Scientist: The starting design is a nanobody against a DUF3558 domain-containing protein from Nocardiaceae.

Target: MRKACLTAISVALLVGCSTDITGDAIADSPTDQTFDPCTIPDSTITAAGLDPASKDSMADKGYTTPGWTICGWEGPAGDPWYSFTVYFSETHTLEDVRGNPQNSDFSDVSIAGRTAVVYKVDIVDESDTCDVAFDTASGVATFTVLTLEAGIARSDVCDIAENHVRDVAMAFPAN

Nanobody: QVQLQESGGGLVQAGGSLRLSCAASGNPFDIYYLGWYRQAPGKEREFVAAITLSGRARYADSVKGRFTISRDNAKNTVYLQMNSLKPEDTAVYYCASLSRGYWGQGTQVTVSS

Folding the sequences together gives this model.
């Protein structure tokens, strides 16, 4: 049975197999996350009609938010008018999303075989926004489409959000 | 909950410059899209500039070329560099979370002729 072995070795004196490196695997990461939205392939981003060159990683800019990993893109490529931002948390749940009083107008949908919710977040100006969220086995994913300026939406931002979520859903941890 | 704290307002002569700061805190959605609005006495609050987490900036036409918005994500601070100031820029300037319904307390900018 092994306890805390050195990286070089297993302590191989015990019968009951217990390779408990729980804290070690987590401690090697700057965050306690199993999924980083910035790992969504550029080919997937391009196929969704987003601009892979607009990728914005908060970790690459030195910002960390406890419990969240964040990545964003702008769309459509070539003439962007909205952002698409992906948030992932191992410590929050879909119930937290539903229970947030700033979120409203929830609608249950199925996207790429996942049970998801579409909703609105209260915002300060006339910018148009739509959010989507779904649970995974590893945490909750939330997605925001937000127009870059007030009054510039060219189509329904909820349709855009649902389509982009459909396009990227295979990159996320399973249900 | 988002918190916003403005500083840097004051009195300046026409043609001069000021730099406003806004220290922001909150969860990621609260701080994703930050900006500045202004309100002159007896007028409606109007958009000045906004900046995304990625640094993409937008400006009102009346300030393009004179004002520059930027942010320091390590400090969660947004800046508004205001150059070539005009008396019509006189207003209370508010930092805002555009992704939330939250405003700072405002900082007075007065441009004398």
């Amino acid at each position: 049975m092994r306890k805390a072995c050195l990286t070089a070795i297993s302590v191989a004196l015990l019968v009951g197999c217990s390779t408990d490196i729980t804290g070690d695997a987590i401690a090697d990461s700057p965050t306690d996350q199993t999924f980083d939205p910035c790992t969504i392939p550029d080919s997937t981003i391009t196929a969704a009609g987003l601009d892979p060159a607009s990728k914005d990683s908060m970790a690459d800019k030195g910002y960390t938010t406890p419990g969240w990993t964040i990545c964003g893109w702008e769309g459509p490529a070539g003439d962007p008018w909205y952002s698409f931002t992906v948030y992932f948390s191992e410590t929050h749940t879909l119930e937290d999303v539903r229970g947030n009083p700033q979120n409203s107008d929830f609608s249950d949908v199925s996207i790429a075989g996942r049970t998801a919710v579409v909703y609105k977040v209260d915002i300060v100006d006339e910018s148009d926004t739509c959010d989507v969220a779904f649970d995974t086995a590893s945490g909750v994913a939330t997605f925001t489409v937000l127009t870059l300026e007030a009054g510039i939406a060219r189509s329904d931002v909820c349709d855009i959000a649902e389509n982009h979520v459909r396009d990227v859903a295979m990159a996320f941890p399973a249900n | 909950q988002v918190q916003l704290q403005e500083s840097g307002g004051g009195l300046v002569q026409a043609g001069g410059s000021l730099r406003l700061s806004c220290a922001a805190s909150g969860n990621p959605f609260d701080i994703y899209y930050l900006g500045w609005y202004r309100q002159a006495p007896g007028k409606e609050r109007e958009f000045v500039a906004a900046i995304t987490l990625s640094g993409r900036a937008r400006y009102a036409d009346s300030v393009k070329g004179r004002f520059t918005i930027s942010r320091d994500n390590a400090k969660n601070t947004v800046y508004l560099q205001m150059n070539s100031l005009k008396p019509e820029d006189t207003a209370v300037y508010y930092c805002a979370s555009l992704s939330r319904g939250y405003w700072g307390q405002g900082t007075q900018v007065t441009v004398s002729s």

How does it sit?

Colleague: It has no reliable placement on the target. All structures and binding effects here are a prediction model's estimates, not measurements. Numbering is sequential along each chain, rather than by an antibody scheme.

Scientist: Is S99G, in the binder's CDR3, favourable for binding?

Colleague: With no known contacts to go on for the serine, the prediction is no, unfavourable. The mutant is also unplaced, so contacts can't say why.

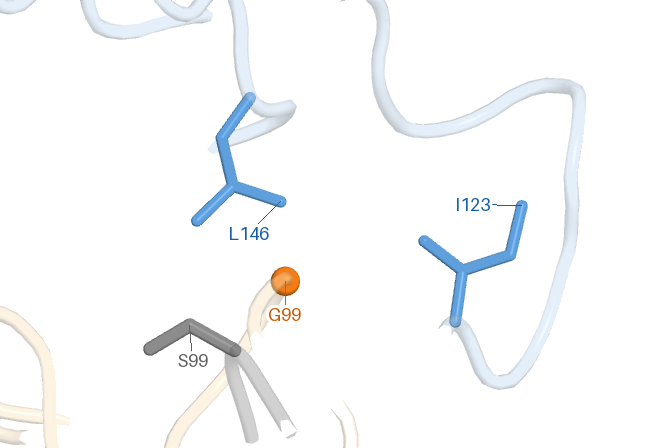
S99G near target I123 and L146, with old side chains gray, new ones orange and target residues blue. Dashes in these pictures mark polar contacts in a single prediction; the discussion ignores those that don't recur across predictions.

Scientist: How would F29H, in CDR1, change the interaction?

Colleague: F29 has no established partners, and the swap likely wouldn't change predicted binding. The more polar ring leaves the pose unsettled.

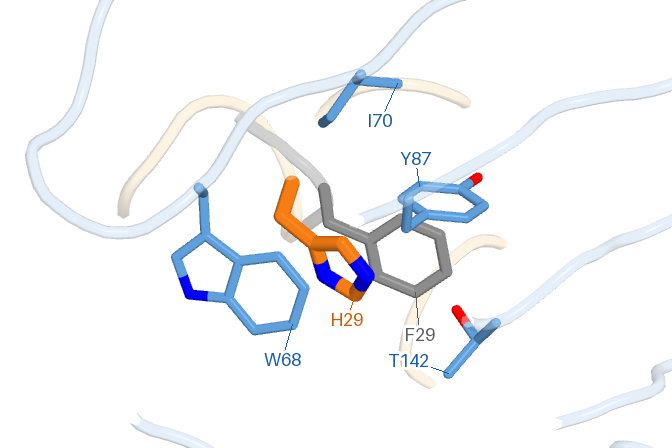
F29H, the old binder overlaid on the new pose, near target W68, I70 and Y87.

Scientist: Which way does affinity move with P28K, next door?

Colleague: The proline's contacts are unknown too. Predicted affinity moves downward, with no dependable pose to explain it.

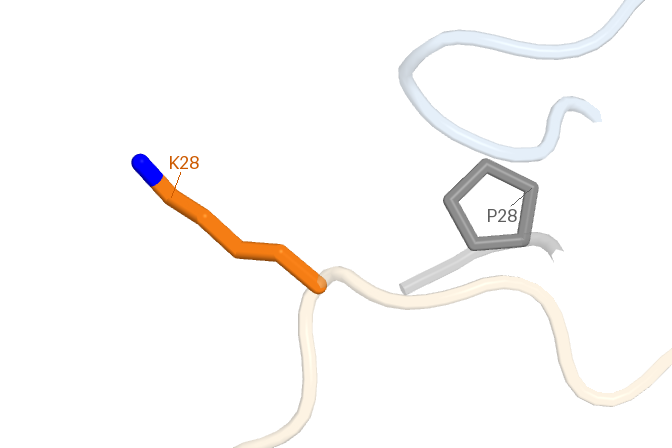
P28K, the old binder overlaid on the new pose, with no target residue near enough to draw.

Scientist: Is F29I favourable, trading that unplaced ring for a branched chain?

Colleague: No, it's predicted to be unfavourable. Since histidine is tolerated, a flat ring may matter here, but without a pose that's a guess.

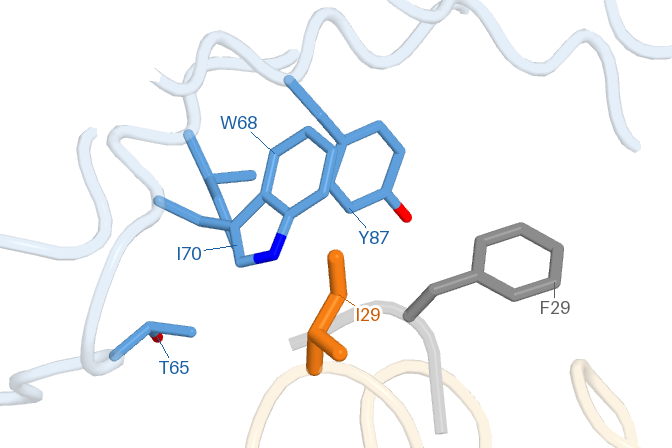
F29I, the old binder overlaid on the new pose, near target T65, W68, I70 and Y87.

Scientist: How would S99W, a big ring in place of the unplaced serine, affect the interaction?

Colleague: It would weaken it in the model, again with no clear placement. Neither shrinking nor enlarging this residue helps, so we keep the starting design.

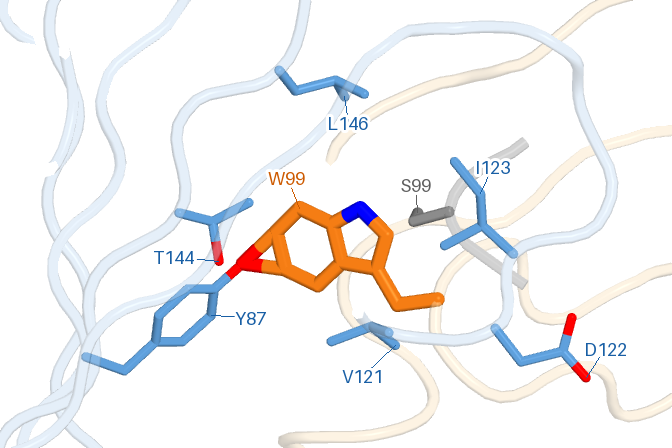
S99W near target Y87, V121, I123 and L146.

Scientist: Where does affinity go with T52S and R58H together, in CDR2?

Colleague: Neither old residue has defined contacts. Predicted affinity goes upward, making this the running best. A pose emerges, with binder S52 just grazing target D56 and binder H58 resting against target L148. Smaller side chains may let the loop approach, though I can't credit either mutation alone.

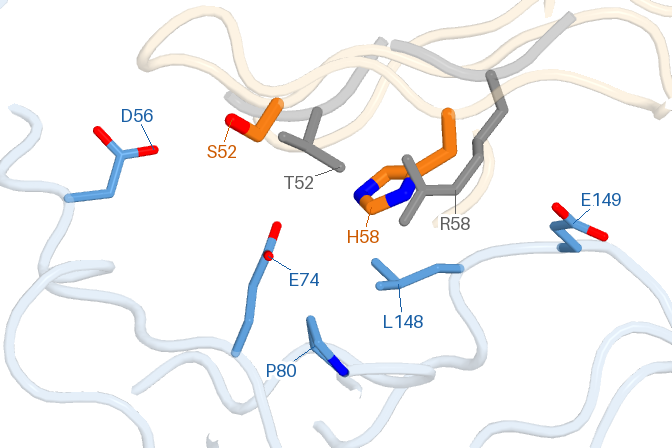
T52S and R58H near target D56, E74 and L148.

Scientist: On that design, is Y33G with S54D favourable?

Colleague: Binder Y33, in CDR1, hydrogen-bonds to target E74 and lies against S83 and L148. Binder S54, in CDR2, touches target D56 and bonds to it through the backbone. The pair is predicted to be highly unfavourable, and the pose dissolves. Glycine removes the ring and aspartate puts negative charge beside an acid; either could be responsible.

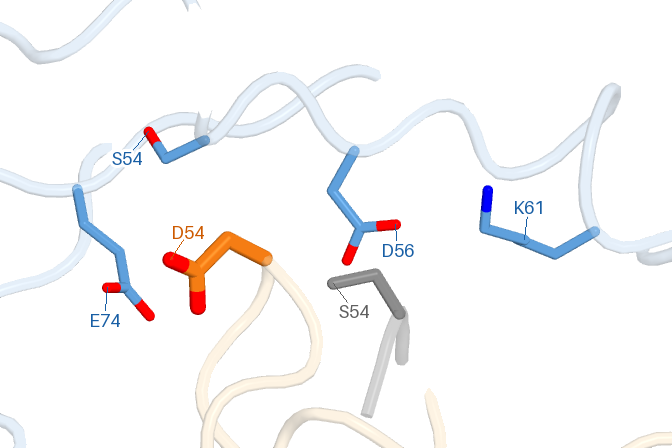
S54D, the mutant overlaid on the earlier pose, near target D56, K61 and E74.

Scientist: How would S52N with R56Y change things?

Colleague: Binder S52 only brushes target D56. Binder R56, also in CDR2, forms a salt bridge with target E74 and a hydrogen bond to the backbone of target S54, packing against both. The modelled interaction would weaken greatly, with no reliable pose left. Losing a positive charge on this acidic patch is a plausible cause, as is crowding by asparagine.

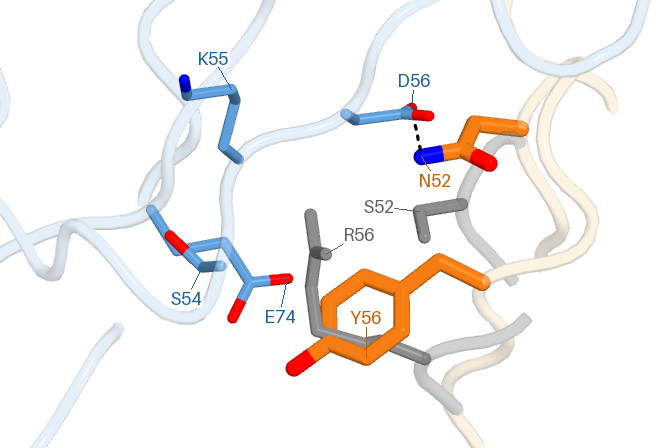
S52N and R56Y near target S54, D56 and E74.

Scientist: Which direction does affinity take with R56H and Y59N?

Colleague: The arginine has those same contacts, and binder Y59, just along the chain, skims target E149. The computed direction is downward, and the placement becomes uncertain. Histidine is shorter and mostly neutral, so it probably can't replace the salt bridge, though Y59N may contribute.

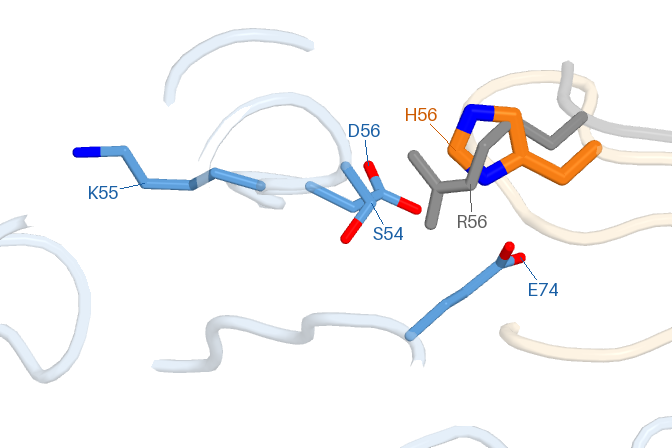
R56H near target S54, D56 and E74.

Scientist: Is Y32M, in CDR1, a favourable change?

Colleague: The tyrosine hydrogen-bonds to target D56 and packs against D56, M58 and T85. Yes, the prediction is favourable, and it joins the running best. Methionine keeps only the M58 contact, and binder S54 stops packing on target D56. However, binder F29, Y33 and F47 gain packing against target I70, E74 and L148, respectively. A slimmer hydrophobic chain may let its neighbours settle closer.

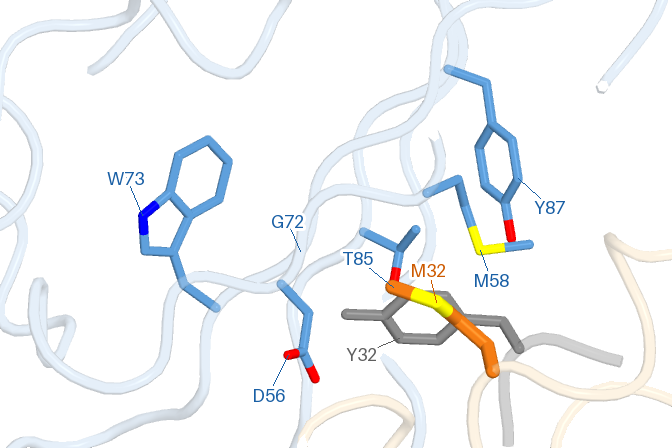
Y32M near target D56, M58 and T85.

Scientist: How would P28T alter the interaction?

Colleague: In the running best, the proline leans on target T65. The mutation would strengthen predicted binding greatly, so it's carried forward. Threonine packs against target Y63 and hydrogen-bonds to T65 and the backbone of T64. Binder F29 also gains target T65, binder M32 gains target D56, and binder Y37 trades target A150 for E126. Threonine offers a hydroxyl and a backbone NH that proline lacks, which probably suits this polar loop. Lysine's poorer showing, though in an unplaced design, hints that removing proline isn't enough.

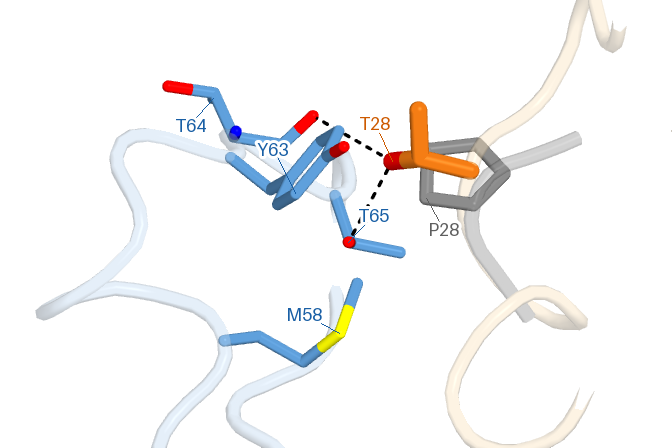
P28T near target Y63, T64 and T65.

Scientist: Which way does affinity move with S52I?

Colleague: Binder S52 now hydrogen-bonds to target D56. Predicted affinity falls sharply, and the pose is lost. Isoleucine can't make that bond and adds greasy bulk beside a charge. With the threonine and asparagine results, this suggests the site prefers something both very small and polar.

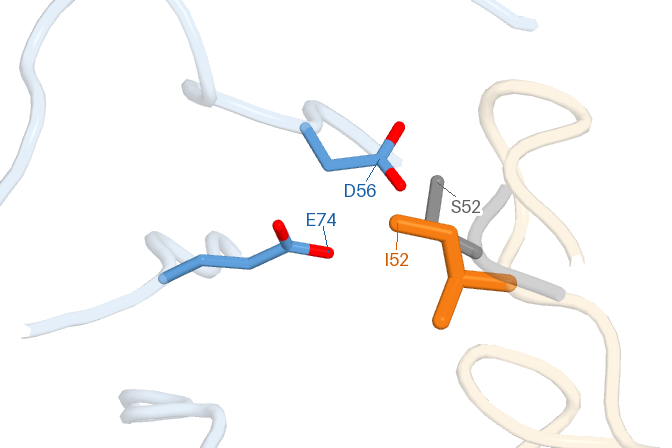
S52I near target D56 and E74.

Scientist: Is F29H with R56F favourable?

Colleague: Binder F29 nestles among target T65, W68, I70 and Y87. Binder R56 retains its contacts with target S54 and now forms salt bridges with both D56 and E74. No, the pair is predicted to be very unfavourable, leaving no trustworthy pose. Every mutant lacking this arginine fares worse, but each carries another mutation. F29H could matter too, since its earlier neutral result comes from a design with no settled interface.

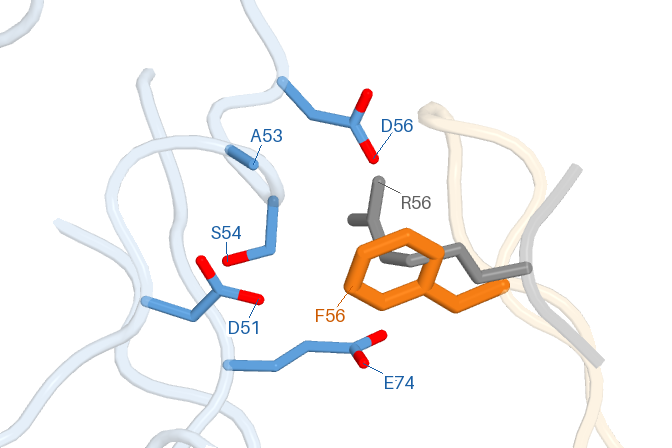
R56F, the mutant overlaid on the earlier pose, near target S54, D56 and E74.

Scientist: How would M32L change the interaction?

Colleague: The methionine now touches target D56, M58, I70 and T85. Predicted binding likely wouldn't change, so methionine stays. Leucine meets the same residues, suggesting that a medium hydrophobic chain suffices. Binder H58 gains target P80, while binder R56 exchanges its bonds to target S54 and D56 for a salt bridge with D51.

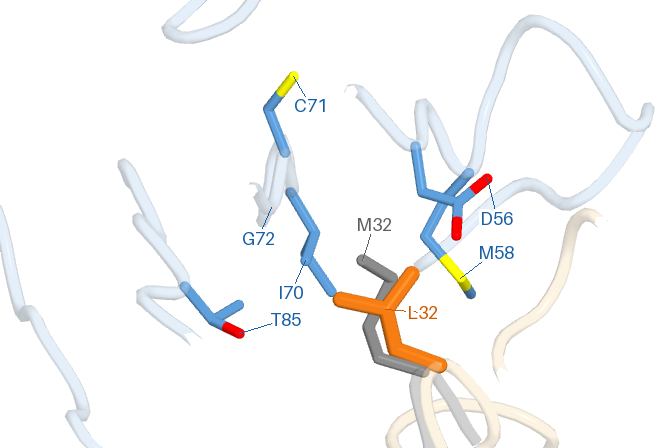
M32L near target D56, M58, I70 and T85.

Scientist: Where does affinity go with R100K, in CDR3?

Colleague: The arginine packs against target V121, and its backbone bonds to target Q102. Predicted affinity stays about where it is, so arginine remains. Lysine keeps the backbone bond, which may explain the tolerance, and packs against target Y87 instead. Binder F29 gains a backbone bond to target T65, while binder R56 loses its bonds to target S54 and D56.

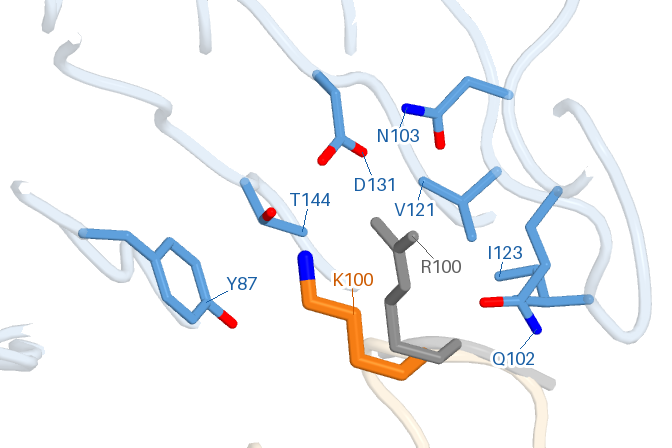
R100K near target Y87, Q102 and V121.

Scientist: Which design is best overall?

Colleague: The one with P28T, Y32M, T52S and R58H, which has a confident modelled interface and far better predicted binding than the start.

Its sequence is: QVQLQESGGGLVQAGGSLRLSCAASGNTFDIMYLGWYRQAPGKEREFVAAISLSGRAHYADSVKGRFTISRDNAKNTVYLQMNSLKPEDTAVYYCASLSRGYWGQGTQVTVSS

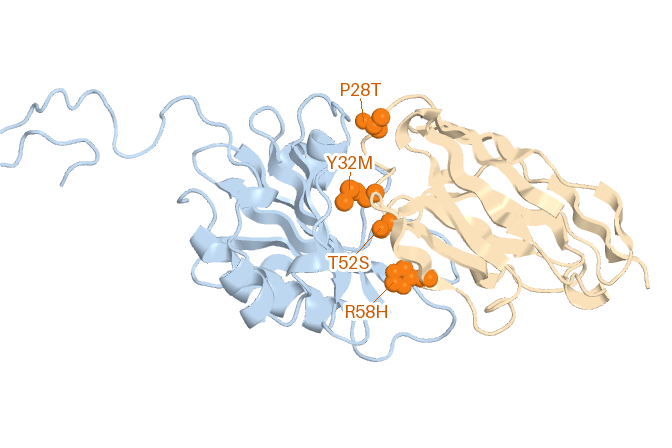
The whole final complex, target pale blue and binder pale orange, with side chains that differ from the start as orange spheres.

Scientist: So what does this target want from a binder?

Colleague: In CDR1, the predictions favor threonine at 28 to bond with the target's T64 and T65, and methionine or leucine at 32 against target M58 and I70. They retain phenylalanine at 29 beside target W68 and Y87, and tyrosine at 33 reaching target E74.

In CDR2, they favor hydrogen-bond donors and positive charge facing the target's acidic D56 and E74: serines at 52 and 54, arginine at 56 and histidine at 58. Only position 52 has support from a single mutation. Arginine or lysine serves at binder position 100. The framework contributes too, though untested, with binder Y37 and W103 on target V124, F47 on target L148, and N73 and N76 bonding to target Y63.

The predictions argue against tyrosine at 32, proline at 28 and hydrophobic bulk at 52. Less certainly, they discourage stripping the ring from 33, adding an acid at 54 or giving up the arginine at 56.